# Side-chain chemistry of a minibinder for a PEGA domain

A surface that mixes exposed hydrophobic groups, arginines and strand backbone poses a chemical problem: a binder must cover the greasy parts without burying polar groups unpaired. Here a 90-residue minibinder faces such a site on a PEGA domain-containing protein from Sorangium cellulosum.

Target: MLPEDLPLATGHKVPEGHGMLEVIAGSGDTLFVDGRKVGTGSVKLPLAPKDGAYEIRAKLRDEERVRFALVKAGRLTRLRIAPPWRR

Starting binder: MSEEELKEKLYRELYEKYGAVANYVYVIAEANLKKDEVTIKWRGKSITLTKKEMKKYLKYYEKFSKGEISLDEEIEAIEKMLEIMKALVV

Predicted starting complex, target first:
Amino acid sequence: MLPEDLPLATGHKVPEGHGMLEVIAGSGDTLFVDGRKVGTGSVKLPLAPKDGAYEIRAKLRDEERVRFALVKAGRLTRLRIAPPWRR
Amino acid sequence: MSEEELKEKLYRELYEKYGAVANYVYVIAEANLKKDEVTIKWRGKSITLTKKEMKKYLKYYEKFSKGEISLDEEIEAIEKMLEIMKALVV
């Protein structure tokens, strides 16, 4: 559940000034970043740093978990979101 | 219902209510840990944490997030984190 600040892996290219956000959730979770659907289960997407944190929602049926992550240029931010039945 | 089951139900309700703000405070505090203080805004409210308070919050959040502690210890960690961010949740 702790966000991780990692170096970008070799071979991962992002636009200049961008970082990479990786969200790892349950296989059935629909994922939203700042309100935009970005995929299911897990995603990795380039994002520009912004003033403030990105809001990440992991939605499964009627339940959702909301988490936040900062994106840093040239870095990978990895966030794991547990399923709702997992403590 | 056993005492342990009741505690688990209460813990789950507290976690669902405060999980998002607790994570947000962690993200901002961790990013600003080298500063003497940080102001954190959440839904129209704000707190200012000293470096000492940031370190304390990170300690409890990490303990809580590891999840290999007793239910009583997890509830204590939530209570300590709520004490630090009280102005954001009332």

All structures and binding outcomes are computed predictions, untested by experiment. Each variant changes binder residues in the parent, the best design so far, and is compared with it. Changes carry forward only where stated.

## N23D+W42Y

Problem: Asn23, in helix 1, lies against target Arg67 and hydrogen-bonds to the backbone of target Phe68. Trp42, in strand 1, also touches Phe68. What do aspartate and tyrosine do here?

Solution: Predicted binding is reduced. No reliable pose emerges, so either a disturbed hydrogen bond or the smaller ring could be responsible.

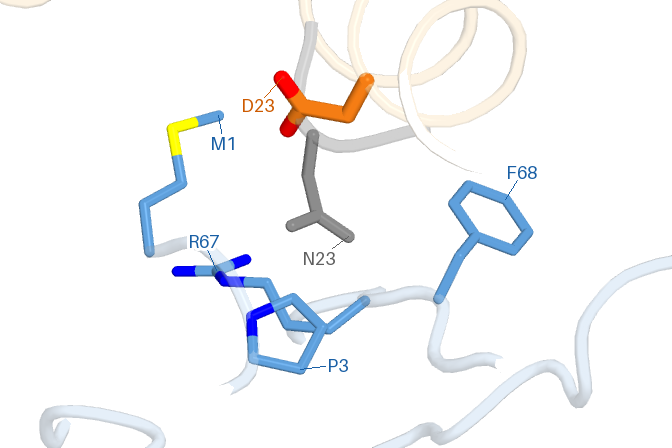
N23D near target Arg67 and Phe68, with the old side chain gray, the new one orange and target residues blue. Only one of the repeated predictions is pictured each time, with dashes for its possible hydrogen bonds; a bond that most other predictions lack is treated as absent in the text.

## N23S+Y24H

Problem: Asn23 meets target Arg67 and Phe68, while Tyr24 covers target Ala53 and Phe68. How do serine and histidine compare?

Solution: Computed binding goes up, and this variant becomes the parent. Ser23 preserves the packing and backbone hydrogen bond, while His24 retains only Phe68. The binder shifts: its Glu8 and Arg12 reach target Trp85, and its Tyr15 switches hydrogen-bond partners from target Arg67 to the Ala82 backbone. Packing against target Leu70 and Arg87 is lost. Smaller side chains may allow a better fit, though neither change can be credited alone.

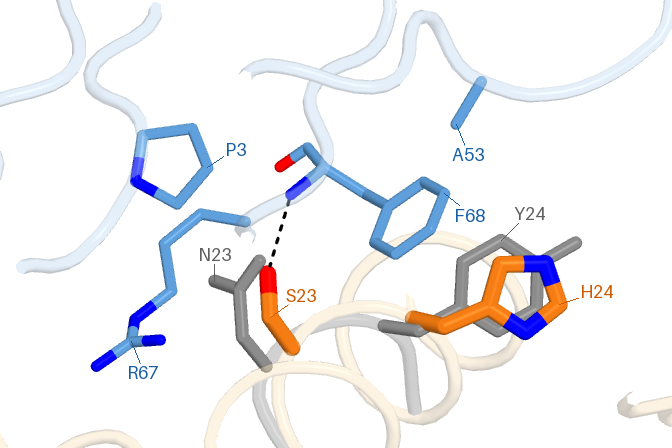
N23S+Y24H beside target Ala53, Arg67 and Phe68.

## R12E+E62P

Problem: Arg12 rests on target Trp85, near the like charge of target Arg87, and Glu62 touches target Leu2. What follows from glutamate and proline?

Solution: A much weaker binder is expected, with no dependable pose. Proline probably disrupts helix 2, which could mask any relief of charge repulsion.

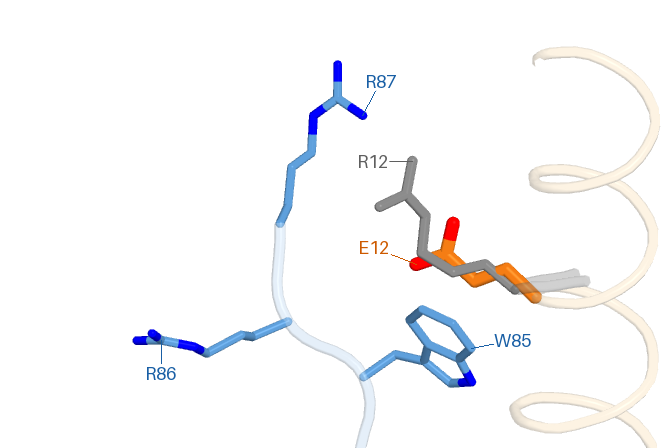
R12E overlaid on the parent's pose near target Trp85 and Arg87.

## W42F

Problem: Trp42 leans on target Phe68. What happens with phenylalanine?

Solution: Predicted binding is essentially unchanged, and Trp42 stays. Phe42 reaches the same partner, suggesting that one aromatic ring suffices.

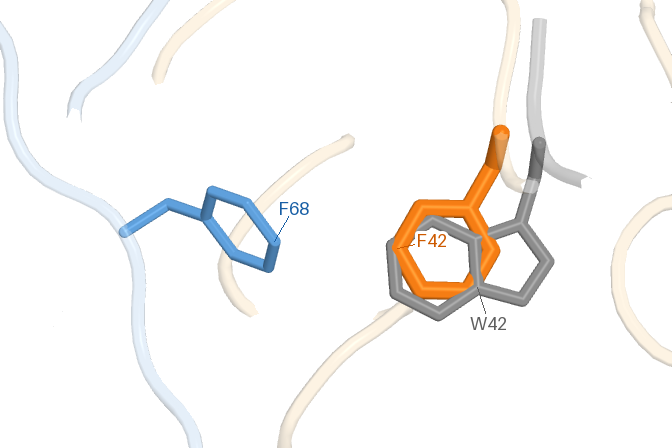
W42F beside target Phe68.

## A20L

Problem: Ala20, in helix 1, sits against target Val66. How does leucine fare?

Solution: Computed binding drops sharply, and the binder cannot be placed with confidence. The helix probably lies too close to the target strand to admit leucine.

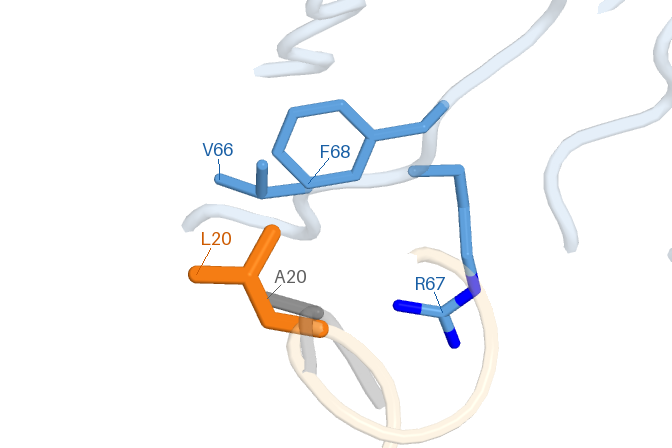
A20L overlaid on the parent's pose by target Val66, Arg67 and Phe68.

## V21I+S23D

Problem: Val21 has no lasting target contact, whereas Ser23 touches target Arg67 and bonds to the Phe68 backbone. What do isoleucine and aspartate bring?

Solution: The pair is predicted to destabilize the complex greatly, leaving its geometry uncertain. Asp23 is the suspect, since it appears in both this variant and N23D+W42Y. Despite the nearby arginine, burying a carboxylate against backbone may be costly.

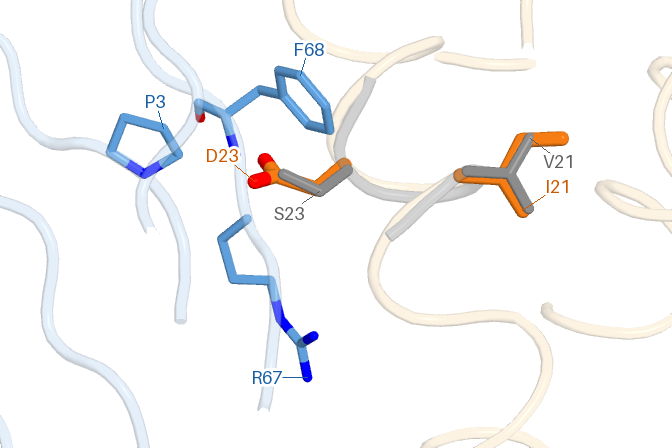
V21I+S23D overlaid on the parent's pose with target Arg67 and Phe68.

## G19P+E62N

Problem: Gly19 grazes target Val66 and Arg67, and Glu62 contacts target Leu2. What if they become proline and asparagine?

Solution: Predicted binding is greatly reduced, without a credible pose. Proline lacks a backbone NH and may distort helix 1, although Asn62 could also contribute.

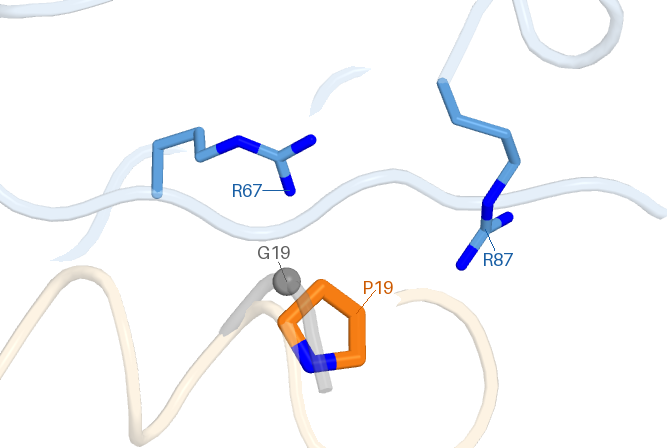
G19P near target Arg67 and Arg87.

## S65A

Problem: Ser65, in a loop, brushes target Met1 and Leu2. What does alanine do?

Solution: Computed binding holds about level, so the parent stands. Ala65 settles against Leu2, but this small hydrophobic contact apparently adds little.

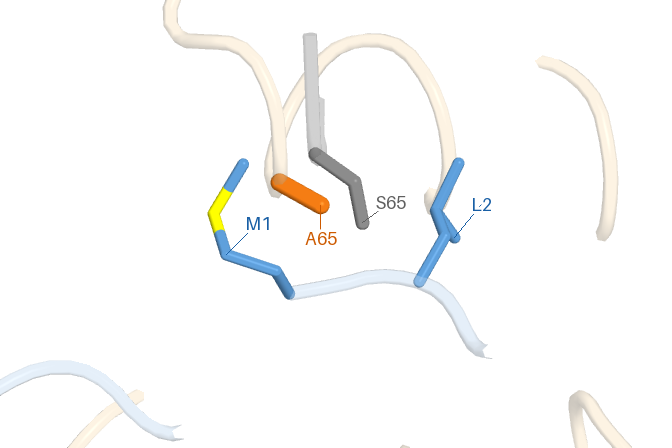
S65A beside target Met1 and Leu2.

## Y26V+W42I

Problem: Tyr26, in helix 1, covers target Leu2 and Pro3, and Trp42 meets target Phe68. How do valine and isoleucine compare?

Solution: This variant is expected to bind far more weakly, and its placement is unresolved. Short branched side chains probably cannot span gaps that the rings fill, though either loss might dominate.

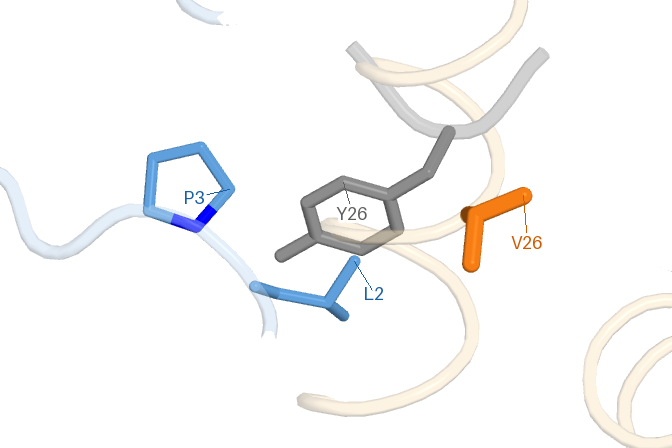
Y26V beside target Leu2 and Pro3.

## D36E+S65E

Problem: Loop residue Asp36 has no regular target partner, and Ser65 skims target Met1 and Leu2. What if both become glutamate?

Solution: Predicted binding is about the same, and neither change is kept. Glu36 remains unengaged. Glu65 touches Leu2 and hydrogen-bonds to the Met1 backbone, while binder Tyr15 loses its packing against target Ala82. A bond to a potentially mobile chain end may be worth little.

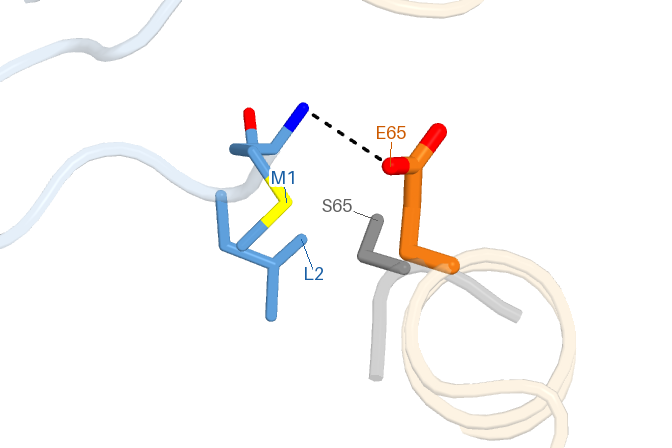
S65E beside target Met1 and Leu2.

## A20W

Problem: Ala20 presents a methyl group to target Val66. What happens with tryptophan?

Solution: Computed binding falls steeply, and no trustworthy pose remains. As with leucine, crowding is the likely cause.

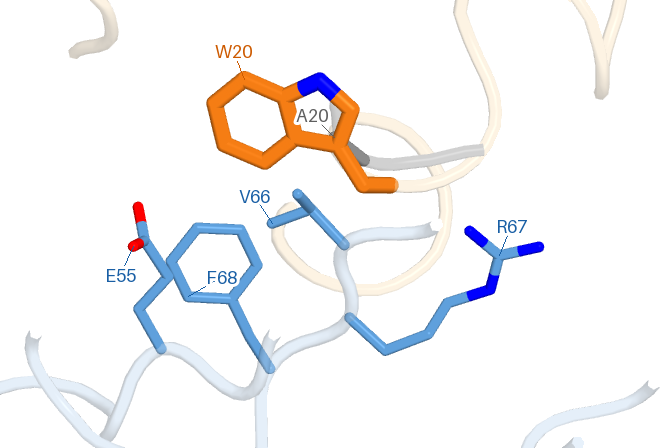
A20W overlaid on the parent's pose near target Glu55, Val66 and Phe68.

## K66P

Problem: Lys66, in the loop after helix 2, makes glancing contact with target Leu2. What does proline do here?

Solution: Predicted binding is greatly improved, and K66P joins the parent. Pro66 only grazes target Arg86. Binder Tyr15 leaves target Ala82 and bonds to Arg67 again, while binder Glu8 leaves target Trp85. Proline may act indirectly, stiffening the loop in a favorable shape.

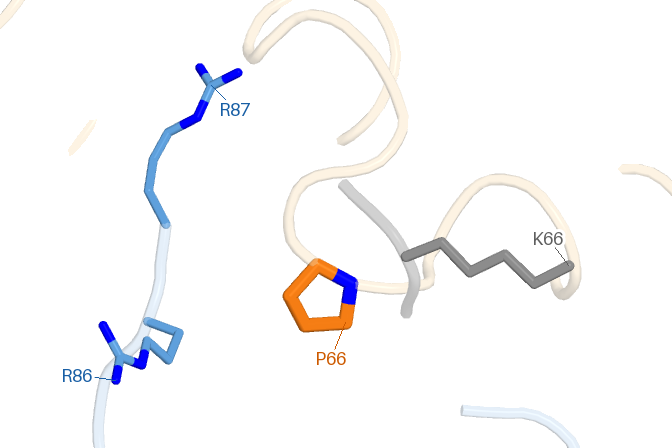
K66P near target Arg86 and Arg87, with the old binder overlaid on the new pose.

## G19S

Problem: Gly19, within helix 1, lightly touches target Val66 and Arg67. How does serine fare?

Solution: It is predicted to stabilize the complex and is carried forward. Ser19 touches the same residues just as lightly, and binder Tyr15 loses its packing against Arg67. Contacts do not explain the gain, but replacing flexible glycine may steady the helix.

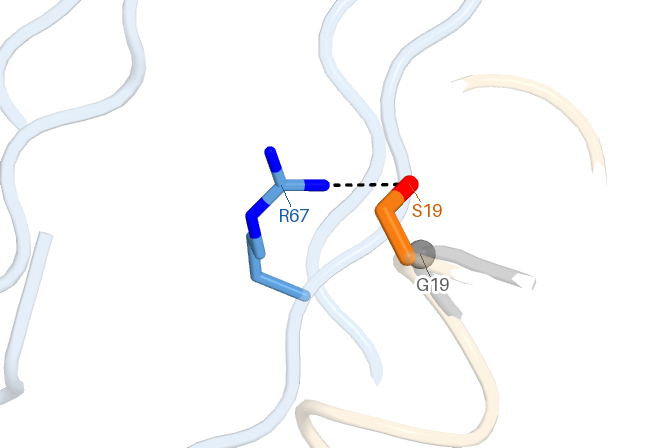
G19S beside target Arg67.

## A20V+V27F

Problem: Ala20 contacts target Val66, and Val27, further along helix 1, now rests on target Phe68. What follows from valine and phenylalanine, respectively?

Solution: A far weaker binder is expected, with no convincing pose. Crowding at position 20 would match the leucine and tryptophan results, though Phe27 may also be too bulky.

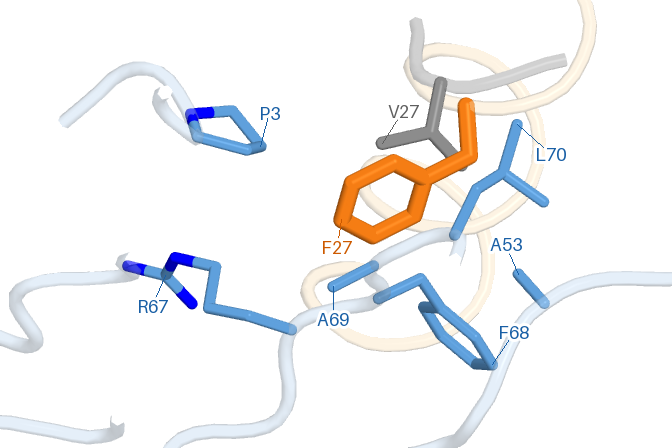
V27F overlaid on the parent's pose near target Ala53, Phe68 and Leu70.

## G67E+E79K

Problem: Loop residue Gly67 brushes target Arg87, while Glu79, in helix 3, has no persistent target contact. What do glutamate and lysine do?

Solution: Computed binding goes down sharply. Glu67 lies against target Met1 without pairing with Arg87, and Lys79 stays unengaged. The loop may need backbone angles that favor glycine, but the charge reversal could matter too.

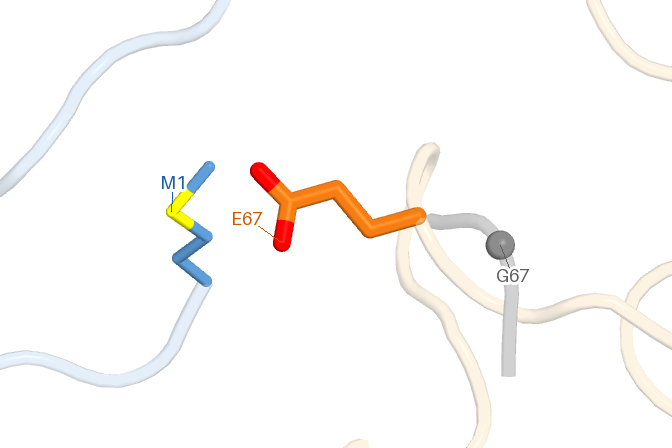
G67E beside target Met1.

## L58I

Problem: Leu58, in helix 2, makes no sustained target contact. How does its isomer compare?

Solution: Predicted binding is reduced. Ile58 also stays off the target, yet binder Tyr15 trades its hydrogen bond with target Arg67 for one to the Trp85 backbone, and binder Glu8 and Tyr15 both meet that tryptophan. Altered packing inside the binder may spread to the interface.

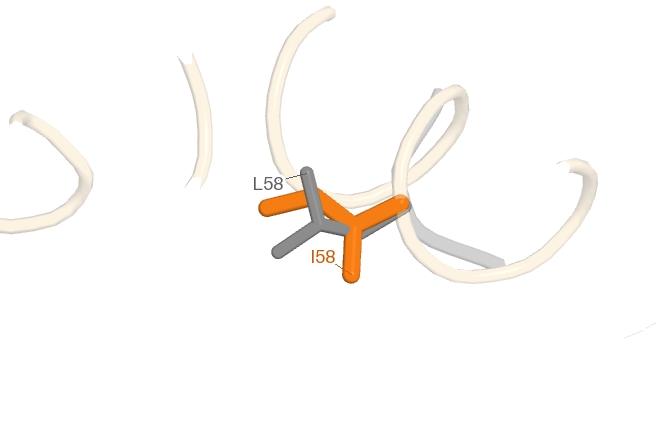
L58I, with no target residue close enough to draw.

## S19N+S70M

Problem: Ser19 skims target Val66 and Arg67, and loop residue Ser70 grazes target Arg87. What if they become asparagine and methionine?

Solution: The pair is predicted to destabilize the complex severely. Asn19 hydrogen-bonds to Arg67 and the Val66 backbone, Met70 has no stable partner, and binder Tyr11 gains target Trp85. These added contacts do not explain the loss. Asparagine's poor helix propensity or a disturbed loop might.

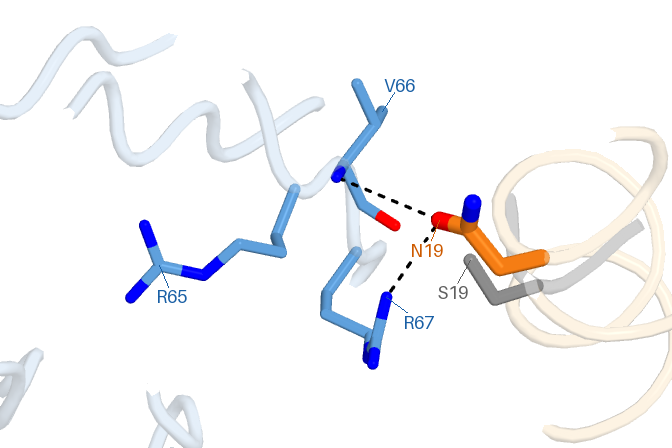
S19N near target Arg65, Val66 and Arg67.

## V27A

Problem: Val27 sits against target Phe68. What happens with alanine?

Solution: Computed binding is greatly reduced. Ala27 still reaches Phe68, but probably fills the space beside the ring less completely.

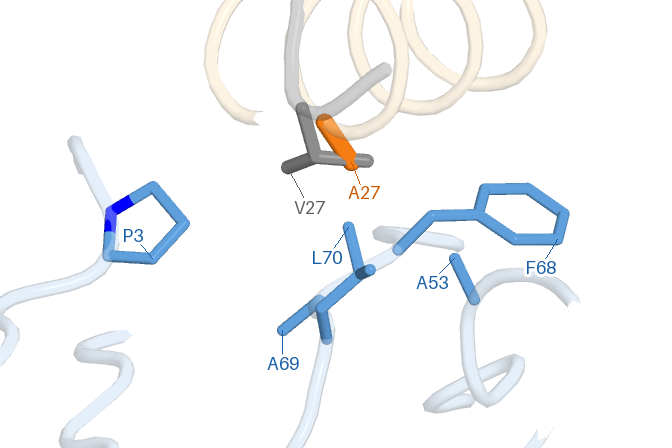
V27A near target Ala53, Phe68 and Leu70.

## What this target wants

The best design carries N23S+Y24H+K66P+G19S and is predicted to bind much more strongly than the start.

Final binder: MSEEELKEKLYRELYEKYSAVASHVYVIAEANLKKDEVTIKWRGKSITLTKKEMKKYLKYYEKFSPGEISLDEEIEAIEKMLEIMKALVV

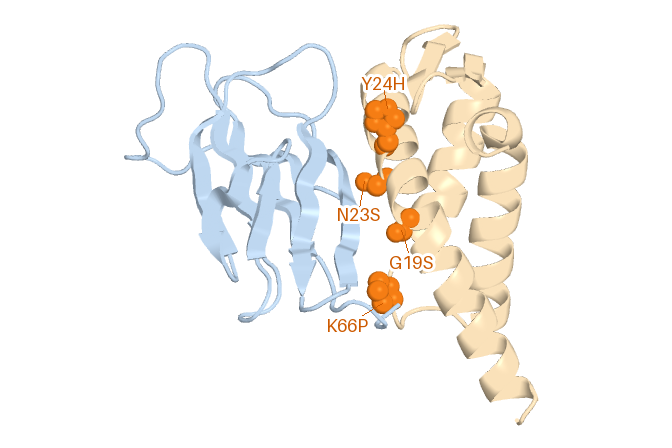
The final complex, with the target pale blue, the binder pale orange and the changed side chains as orange spheres.

The predictions favor a helix lying close against target Val66, Arg67 and Phe68. On the binder, this means small Ser19 and Ala20, neutral Ser23 bonding to the target backbone, and Tyr15 bonding to Arg67. Binder His24, Val27 and an aromatic residue at 42 surround Phe68. On the flanks, binder Tyr26, Tyr61 and Glu62 cover target Leu2, binder Arg12 meets target Trp85, and binder Tyr11 and Leu71 meet target Arg87. Proline is favored at loop position 66, while position 65 is tolerant.

The predictions disfavor bulk at binder position 20, alanine at 27 and isoleucine at 58. Paired changes also warn, less conclusively, against Asp23, helical prolines, replacing Gly67 and exchanging interface rings for branched side chains. Overall, they appear to favor close fit and a well-supported backbone over extra hydrogen bonds.